A nanobody against a four-helix bundle protein

A tyrosine stands near the start of one helix of the target, with an arginine one turn before it and a phenylalanine one turn after, so that a charged group and two aromatic rings lie close together. The target is a four-helix bundle protein from the PVC group of bacteria, possibly one domain of a larger chain, and the binder was a nanobody of 116 residues. All structures and outcomes described here were predicted by computation, and none was measured.

Target sequence: MYRYTLEAIKFIDELPKEKTSETIGNQLLRSATSIGANMVEANAASSRRDYTNFFNYALKSANETKFWLGLLRDSGKADKNRANKLLKETTEIANILASSILTLKGKR

Starting nanobody: EVKLVESGGGLVQPGGSLRLSCAASGSISSIIAMGWYRQTPGKQRDLVADIINTGSISYGDSVKGRFTISRDNTKNTVYLQMNSLKPEDTAVYYCYGLPLFRGDYWGQGTQVTVSS

This is the structural model for those sequences.
Amino acid sequence: MYRYTLEAIKFIDELPKEKTSETIGNQLLRSATSIGANMVEANAASSRRDYTNFFNYALKSANETKFWLGLLRDSGKADKNRANKLLKETTEIANILASSILTLKGKR
Amino acid sequence: EVKLVESGGGLVQPGGSLRLSCAASGSISSIIAMGWYRQTPGKQRDLVADIINTGSISYGDSVKGRFTISRDNTKNTVYLQMNSLKPEDTAVYYCYGLPLFRGDYWGQGTQVTVSS
Repeated sequence: MYRYTLEAIKFIDELPKEKTSETIGNQLLRSATSIGANMVEANAASSRRDYTNFFNYALKSANETKFWLGLLRDSGKADKNRANKLLKETTEIANILASSILTLKGKR
Repeated sequence: EVKLVESGGGLVQPGGSLRLSCAASGSISSIIAMGWYRQTPGKQRDLVADIINTGSISYGDSVKGRFTISRDNTKNTVYLQMNSLKPEDTAVYYCYGLPLFRGDYWGQGTQVTVSS
């Protein structure tokens, strides 16, 4: 998780210095870092519902991150190969979170 | 990597008791929940019982009051005491472990059969 966030930061730091790239990059930074932050808060949760809520917040942030990465790739603001690599990793993270949420809800 | 070792399944008469155990080994420091699911043919796995790392316990509705889950923190082992067993408790019982940053881990399953 931490390595993924560091790679996202490096990707953002290499974006073009244009107003639109900076604006989308700021949103990407917020959503990508929020994935890990919610997982850290889940570790301190006191109930099954609290764990589930933090995992849901992390999943929402992961799905938002996919949207911003797609925009940067498809707008030509970022390298397609690097954006696709992060998209693949973000999708894997989202799938793990979704599976964990199902287990926490008691249905598998 | 987490490894789960289950024991205690078998054949028992209605009204009888069984005790299942599941020991976790490997990279267990990040496990936030351990417990049991069960599966009958043609159905999804249903939660039987689990314990989260803070000690809170959850039971499935159909086993509440008959089954008791407990944890031995010194051995990283959870136990499921199954009392007043009924034919509808017949299923494959799976131990599971849920780590914080990885997918869940499952045991191989142990058959519990309650038959008259």

Residues are numbered sequentially along each chain, without an antibody numbering scheme. Mutations always refer to the binder. Each variant was built on the running best and compared with it, beginning with the starting nanobody, which could not be placed on the target with confidence.

I57P put a proline into CDR2, where the isoleucine had no assignable partner. Predicted binding was essentially unchanged. The position of the binder remained uncertain, and the mutation was not kept.

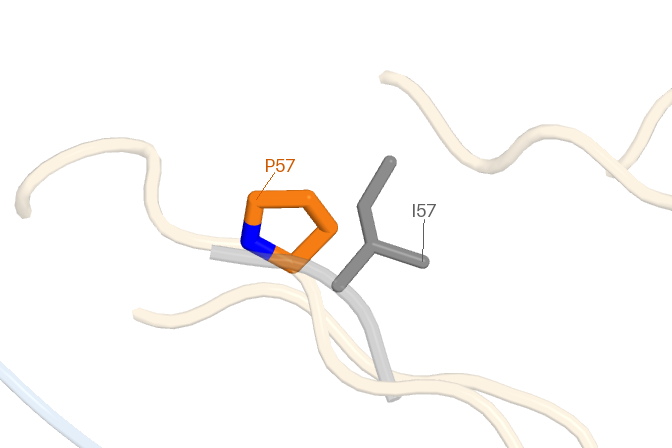
I57P is shown with the old side chain in gray and the new in orange; target residues, blue in these close-ups, are too distant to appear here. Dashes in these pictures mark polar contacts in a single prediction; the description keeps to bonds found in a majority of the models.

D50L+I52Y exchanged an acid for a hydrocarbon and introduced a ring, both in CDR2, where contacts were still undefined. This variant was predicted to bind worse. Neither it nor its parent had a dependable pose, so contacts offered no explanation.

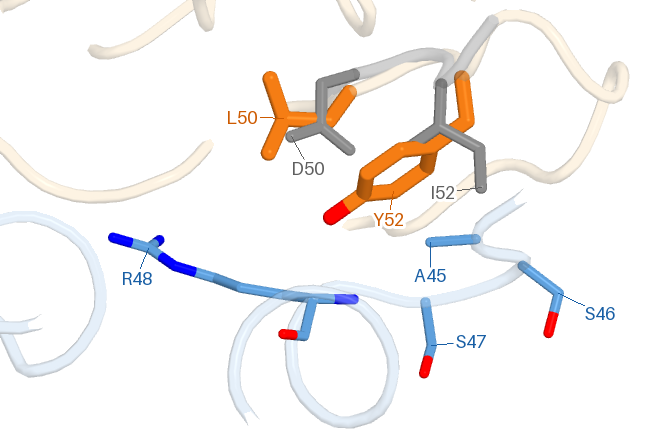
D50L+I52Y is shown beside target A45, S46, S47 and R48.

G103P replaced a CDR3 glycine that likewise had no known partner. Predicted binding was improved, and the variant became the running best. A credible complex now emerged, with P103 resting against target I96. Proline restricts the backbone far more than glycine does, and may have favored a loop shape suited to the site.

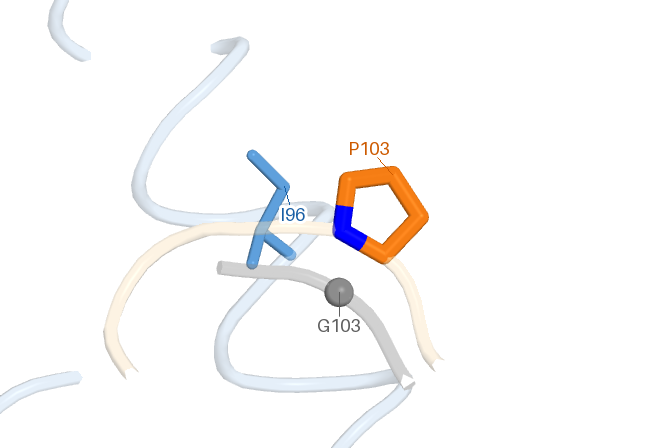
G103P is shown with target I96.

D50A+Y96R altered two residues that touched the target in this complex. Binder D50 formed a salt bridge with target R48, and binder Y96 in CDR3 lay against target T103. The pair was predicted to be severely damaging, and the binding pose became uncertain. Removing an acid while adding an arginine plausibly suited this basic patch poorly, although the two effects could not be separated.

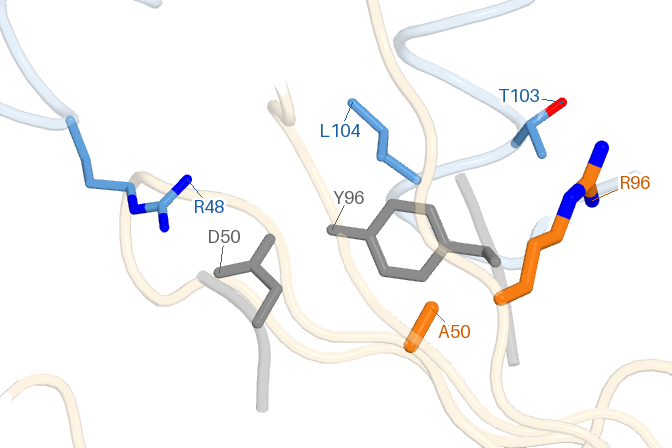
D50A+Y96R is shown with target R48, T103 and L104.

L98S+F101V shortened two hydrophobic side chains of CDR3. The leucine had pressed against target S100, T103 and L104, and the phenylalanine against target M1 and M39. Predicted binding was greatly reduced. No reliable complex remained, probably because too much nonpolar surface had been withdrawn from one patch or both.

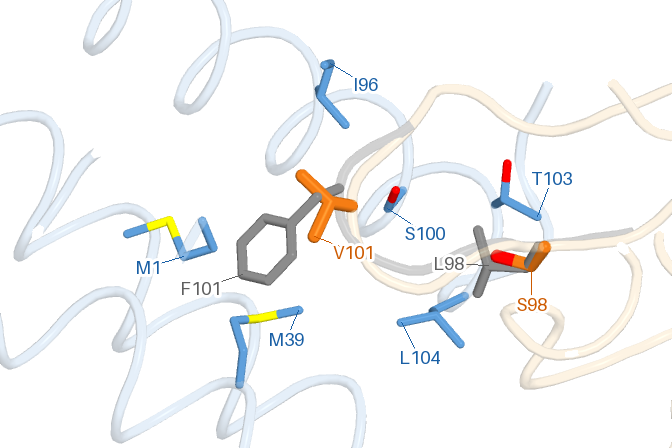
L98S+F101V is shown with target M1, M39, S100, T103 and L104.

R102L+D104Y changed the far end of CDR3. Binder R102 had only grazed target I96 and S100, whereas binder D104 both contacted and hydrogen-bonded to target T103. The variant was predicted to bind much worse and could not be placed reliably. Loss of the hydrogen bond or crowding by the tyrosine could account for this, though the leucine may have contributed.

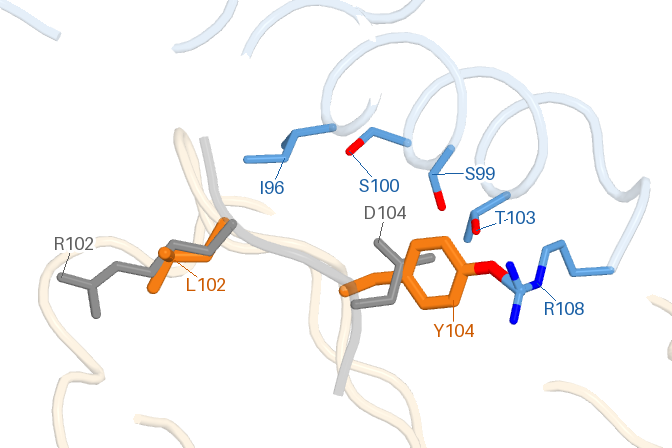
R102L+D104Y is shown with target I96, S99, S100, T103 and R108.

S58D+L98F introduced an acid at a CDR2 serine that brushed target R48, and enlarged the leucine lying on target S100, T103 and L104. Predicted binding fell steeply, and the pose was no longer well defined. An aspartate near an arginine might seem attractive, but any benefit could have been hidden by a ring too bulky for position 98.

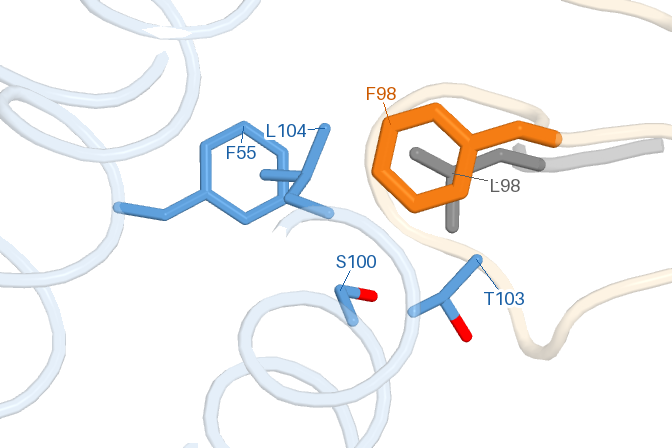
The L98F mutation of S58D+L98F is shown with target F55, S100, T103 and L104.

S58K+L98G+P99A changed the same serine and leucine, together with a CDR3 proline that had no persistent contact. The combination was predicted to be highly damaging. The complex again became uncertain. Glycine offered no side chain to target L104, lysine brought positive charge toward target R48, and the loop lost a proline's rigidity, so several causes were possible.

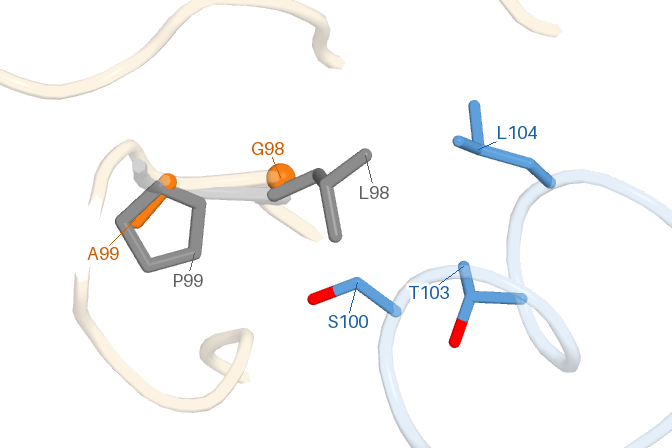
The L98G and P99A mutations of S58K+L98G+P99A are shown with target S100, T103 and L104.

I52L moved the branch point of a CDR2 side chain that leaned on target S47 and Y51. It was predicted to be tolerated, with no clear gain, and was not carried forward. Leucine kept both contacts, as might be expected of an isomer. A backbone hydrogen bond also appeared between binder R45 and target R108, without evident benefit.

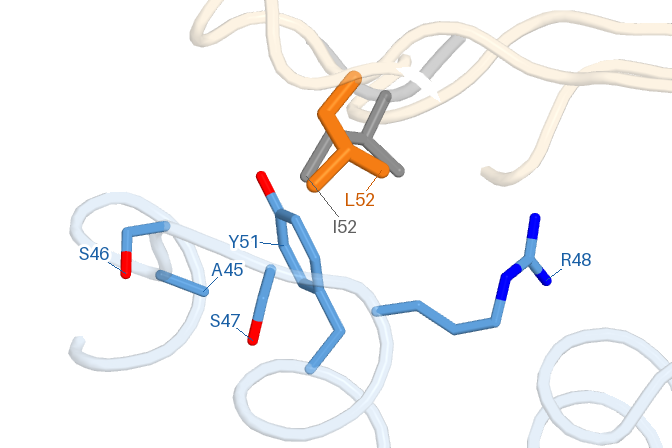
I52L is shown with target A45, S46, S47, R48 and Y51.

A33M+L98V+P103E combined a CDR1 mutation with two in CDR3. The alanine had lacked a regular partner, the leucine lay on target S100, T103 and L104, and the proline touched target I96. Predicted binding was greatly improved, making this the running best.

M33 now reached target R48, Y51 and L104. V98 nestled among target Y51, F55, T103 and L104 and formed a backbone hydrogen bond to that tyrosine, while E103 only skimmed target I96. Binder L100 gained contacts with target A42 and Y51, and the backbone bond from binder R45 to target R108 appeared. In exchange, binder I32 left target F55, binder N53 lost a hydrogen bond to target Y51, and binder D104 packed less against target T103. Closer enclosure of the target tyrosine was the likely source of the gain, but no single mutation could be credited. Proline at 103 was evidently dispensable in this setting.

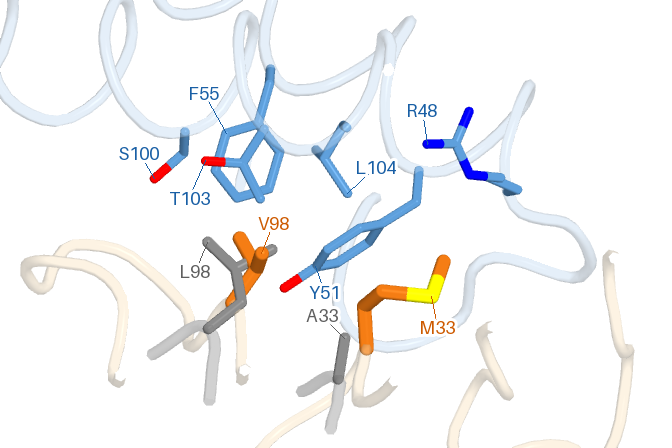
The A33M and L98V mutations of A33M+L98V+P103E are shown with target R48, Y51, F55 and L104.

T54W+P99F+F101Y enlarged three side chains. Binder T54 in CDR2 had hydrogen-bonded to the backbone of target A45, P99 lightly touched target Y51 and F55, and F101 lay among target M1, I35, M39 and L97. The variant was predicted to bind far worse and had no trustworthy pose. The two new large rings may have been hard to accommodate, and the threonine hydroxyl was gone. The effect of the tyrosine could not be read separately.

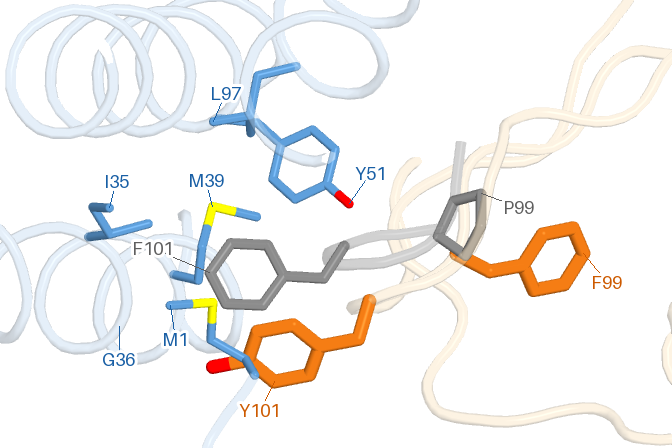
The P99F and F101Y mutations of T54W+P99F+F101Y are shown with target M1, I35, M39, Y51 and L97.

D50N substituted an amide for the carboxylate paired with target R48. Predicted binding was sharply reduced, and confidence in the pose disappeared. Because asparagine is almost the same size as aspartate, this single mutation pointed to the charge itself as important. The losses in the variants carrying leucine or alanine here were consistent with that reading.

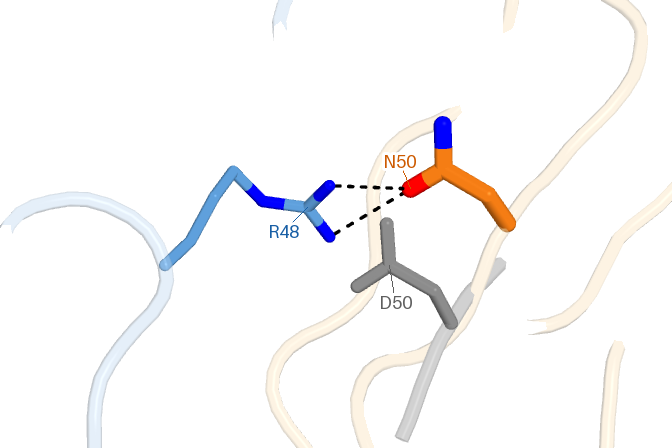
D50N is shown with target R48.

Y96E+P99L replaced the tyrosine resting on target T103 and the proline at the edge of target Y51 and F55. The pair was predicted to be very damaging, leaving no convincing complex. Glutamate would be a poor substitute for a broad aromatic surface, and the proline may have mattered by shaping CDR3. Neither explanation was tested alone.

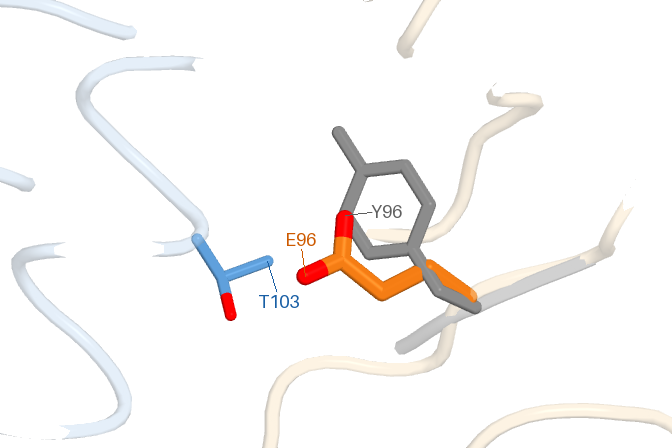
The Y96E mutation of Y96E+P99L is shown with target T103.

I32N+D104P made a CDR1 residue polar and a CDR3 residue nonpolar. The isoleucine had contacted target N43 and Y51, and the aspartate had hydrogen-bonded to target S100 and T103. The variant was predicted to bind better and became the running best.

N32 stayed against target Y51 and added a hydrogen bond to target N43, while P104 lay along target S99, S100 and T103. Binder Y37, in the framework, gained hydrogen bonds to target R48 and the backbone of target L104, and binder N53 gained one to the backbone of target N43. The backbone bond of binder R45 to target R108 was lost, as was the contact of binder F101 with target L97. The new packing and polar contacts apparently outweighed these losses and the aspartate's hydrogen bonds.

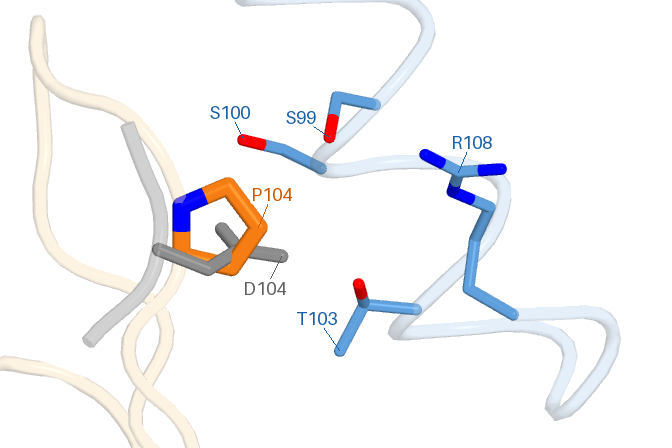
The D104P mutation of I32N+D104P is shown with target S99, S100, T103 and R108.

P104K placed a long cation where the proline met target S99, S100 and T103. Predicted binding was strongly reduced, and the binder had no settled position. Together with the earlier variant carrying tyrosine here, this suggested that position 104 needed a compact side chain, although charge or added flexibility could also have contributed.

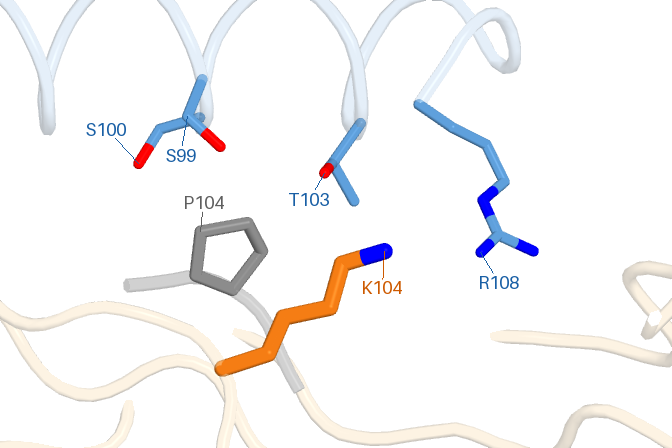
P104K is shown with target S99, S100, T103 and R108.

T54R+P104A changed that proline again, along with the threonine that touched target A44 and bonded to the backbone of target A45. This variant was predicted to bind worse, though it retained a pose. R54 found no lasting partner, A104 reached only target T103, and binder I52 shifted from target A45 to Y51. Thinner contact at either mutated position could explain the decline.

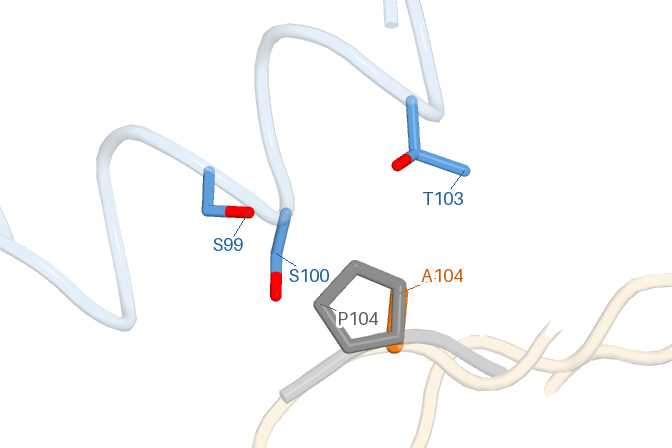
The P104A mutation of T54R+P104A is shown with target S99, S100 and T103.

R102S+E103D shortened two neighboring CDR3 residues. The arginine had skirted target I96 and S100, and the glutamate had rested on target I96. Predicted binding was about unchanged, and the running best was retained. S102 kept the same glancing contacts, and D103 lightly touched target I96 and S99, suggesting that these long side chains contributed little.

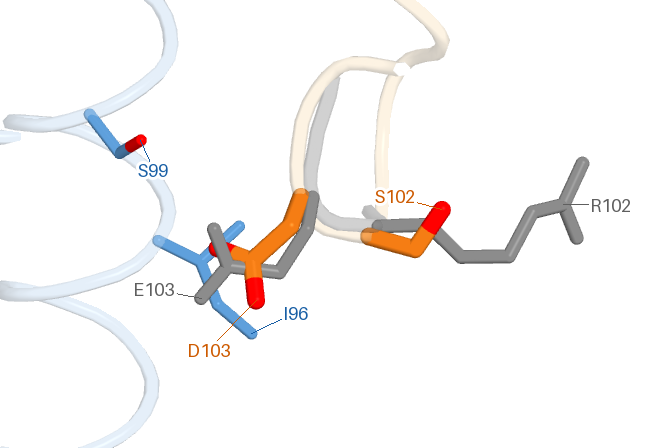
R102S+E103D is shown with target I96 and S99.

I52L+F101Y revisited two mutations in a new combination. The isoleucine now lay on target A45 and S47, and the phenylalanine on target M1 and M39. The pair was predicted to be advantageous and became the running best. L52 extended its contacts to target Y51, while Y101 kept both methionines. Since I52L had been neutral in an earlier background, the gain could have come from either mutation or from both. The result also suggested that the earlier loss with F101Y owed more to its companions.

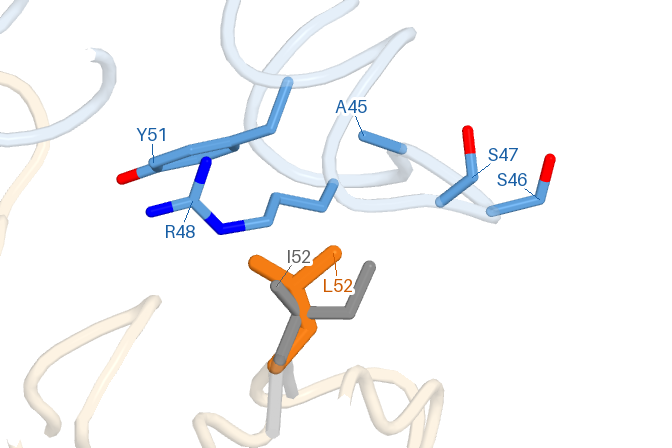
The I52L mutation of I52L+F101Y is shown with target A45, S46, S47, R48 and Y51.

This variant was the best design overall. It carried I32N+A33M+I52L+L98V+F101Y+G103E+D104P relative to the start, had a confidently modelled interface, and was predicted to bind far better than the starting nanobody.

Final nanobody: EVKLVESGGGLVQPGGSLRLSCAASGSISSINMMGWYRQTPGKQRDLVADILNTGSISYGDSVKGRFTISRDNTKNTVYLQMNSLKPEDTAVYYCYGVPLYREPYWGQGTQVTVSS

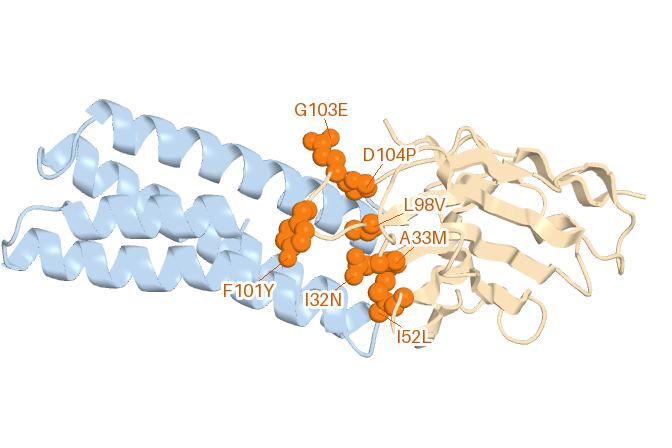
The final complex is shown with the target in pale blue, the binder in pale orange and the side chains that differ from the start as orange spheres.

The predictions favored a binder that paired target R48 with an acid and surrounded target Y51 with mostly nonpolar side chains of moderate size. Aspartate at binder position 50 was the clearest requirement, since even its amide analogue was damaging, and binder Y37 added a hydrogen bond to the same arginine. Binder M33, L52, V98 and L100 enclosed the target tyrosine, with V98 also reaching target F55 and L104. Variants with serine, glycine or phenylalanine at 98 all fared badly, though always alongside other mutations.

Around this core, the predictions favored an aromatic ring at binder 101 against target M1 and M39, tyrosine at binder 96 against target T103, and a compact proline at binder 104. Small polar residues at binder 32, 53, 54 and 56 supplied hydrogen bonds to target N43 and the backbone of the following loop, while binder 102 and 103 allowed some variation. The changes to avoid were neutralizing binder D50 and placing a long or bulky side chain at 104, and, on the weaker evidence of combined mutations, enlarging binder T54 or replacing binder Y96 or P99.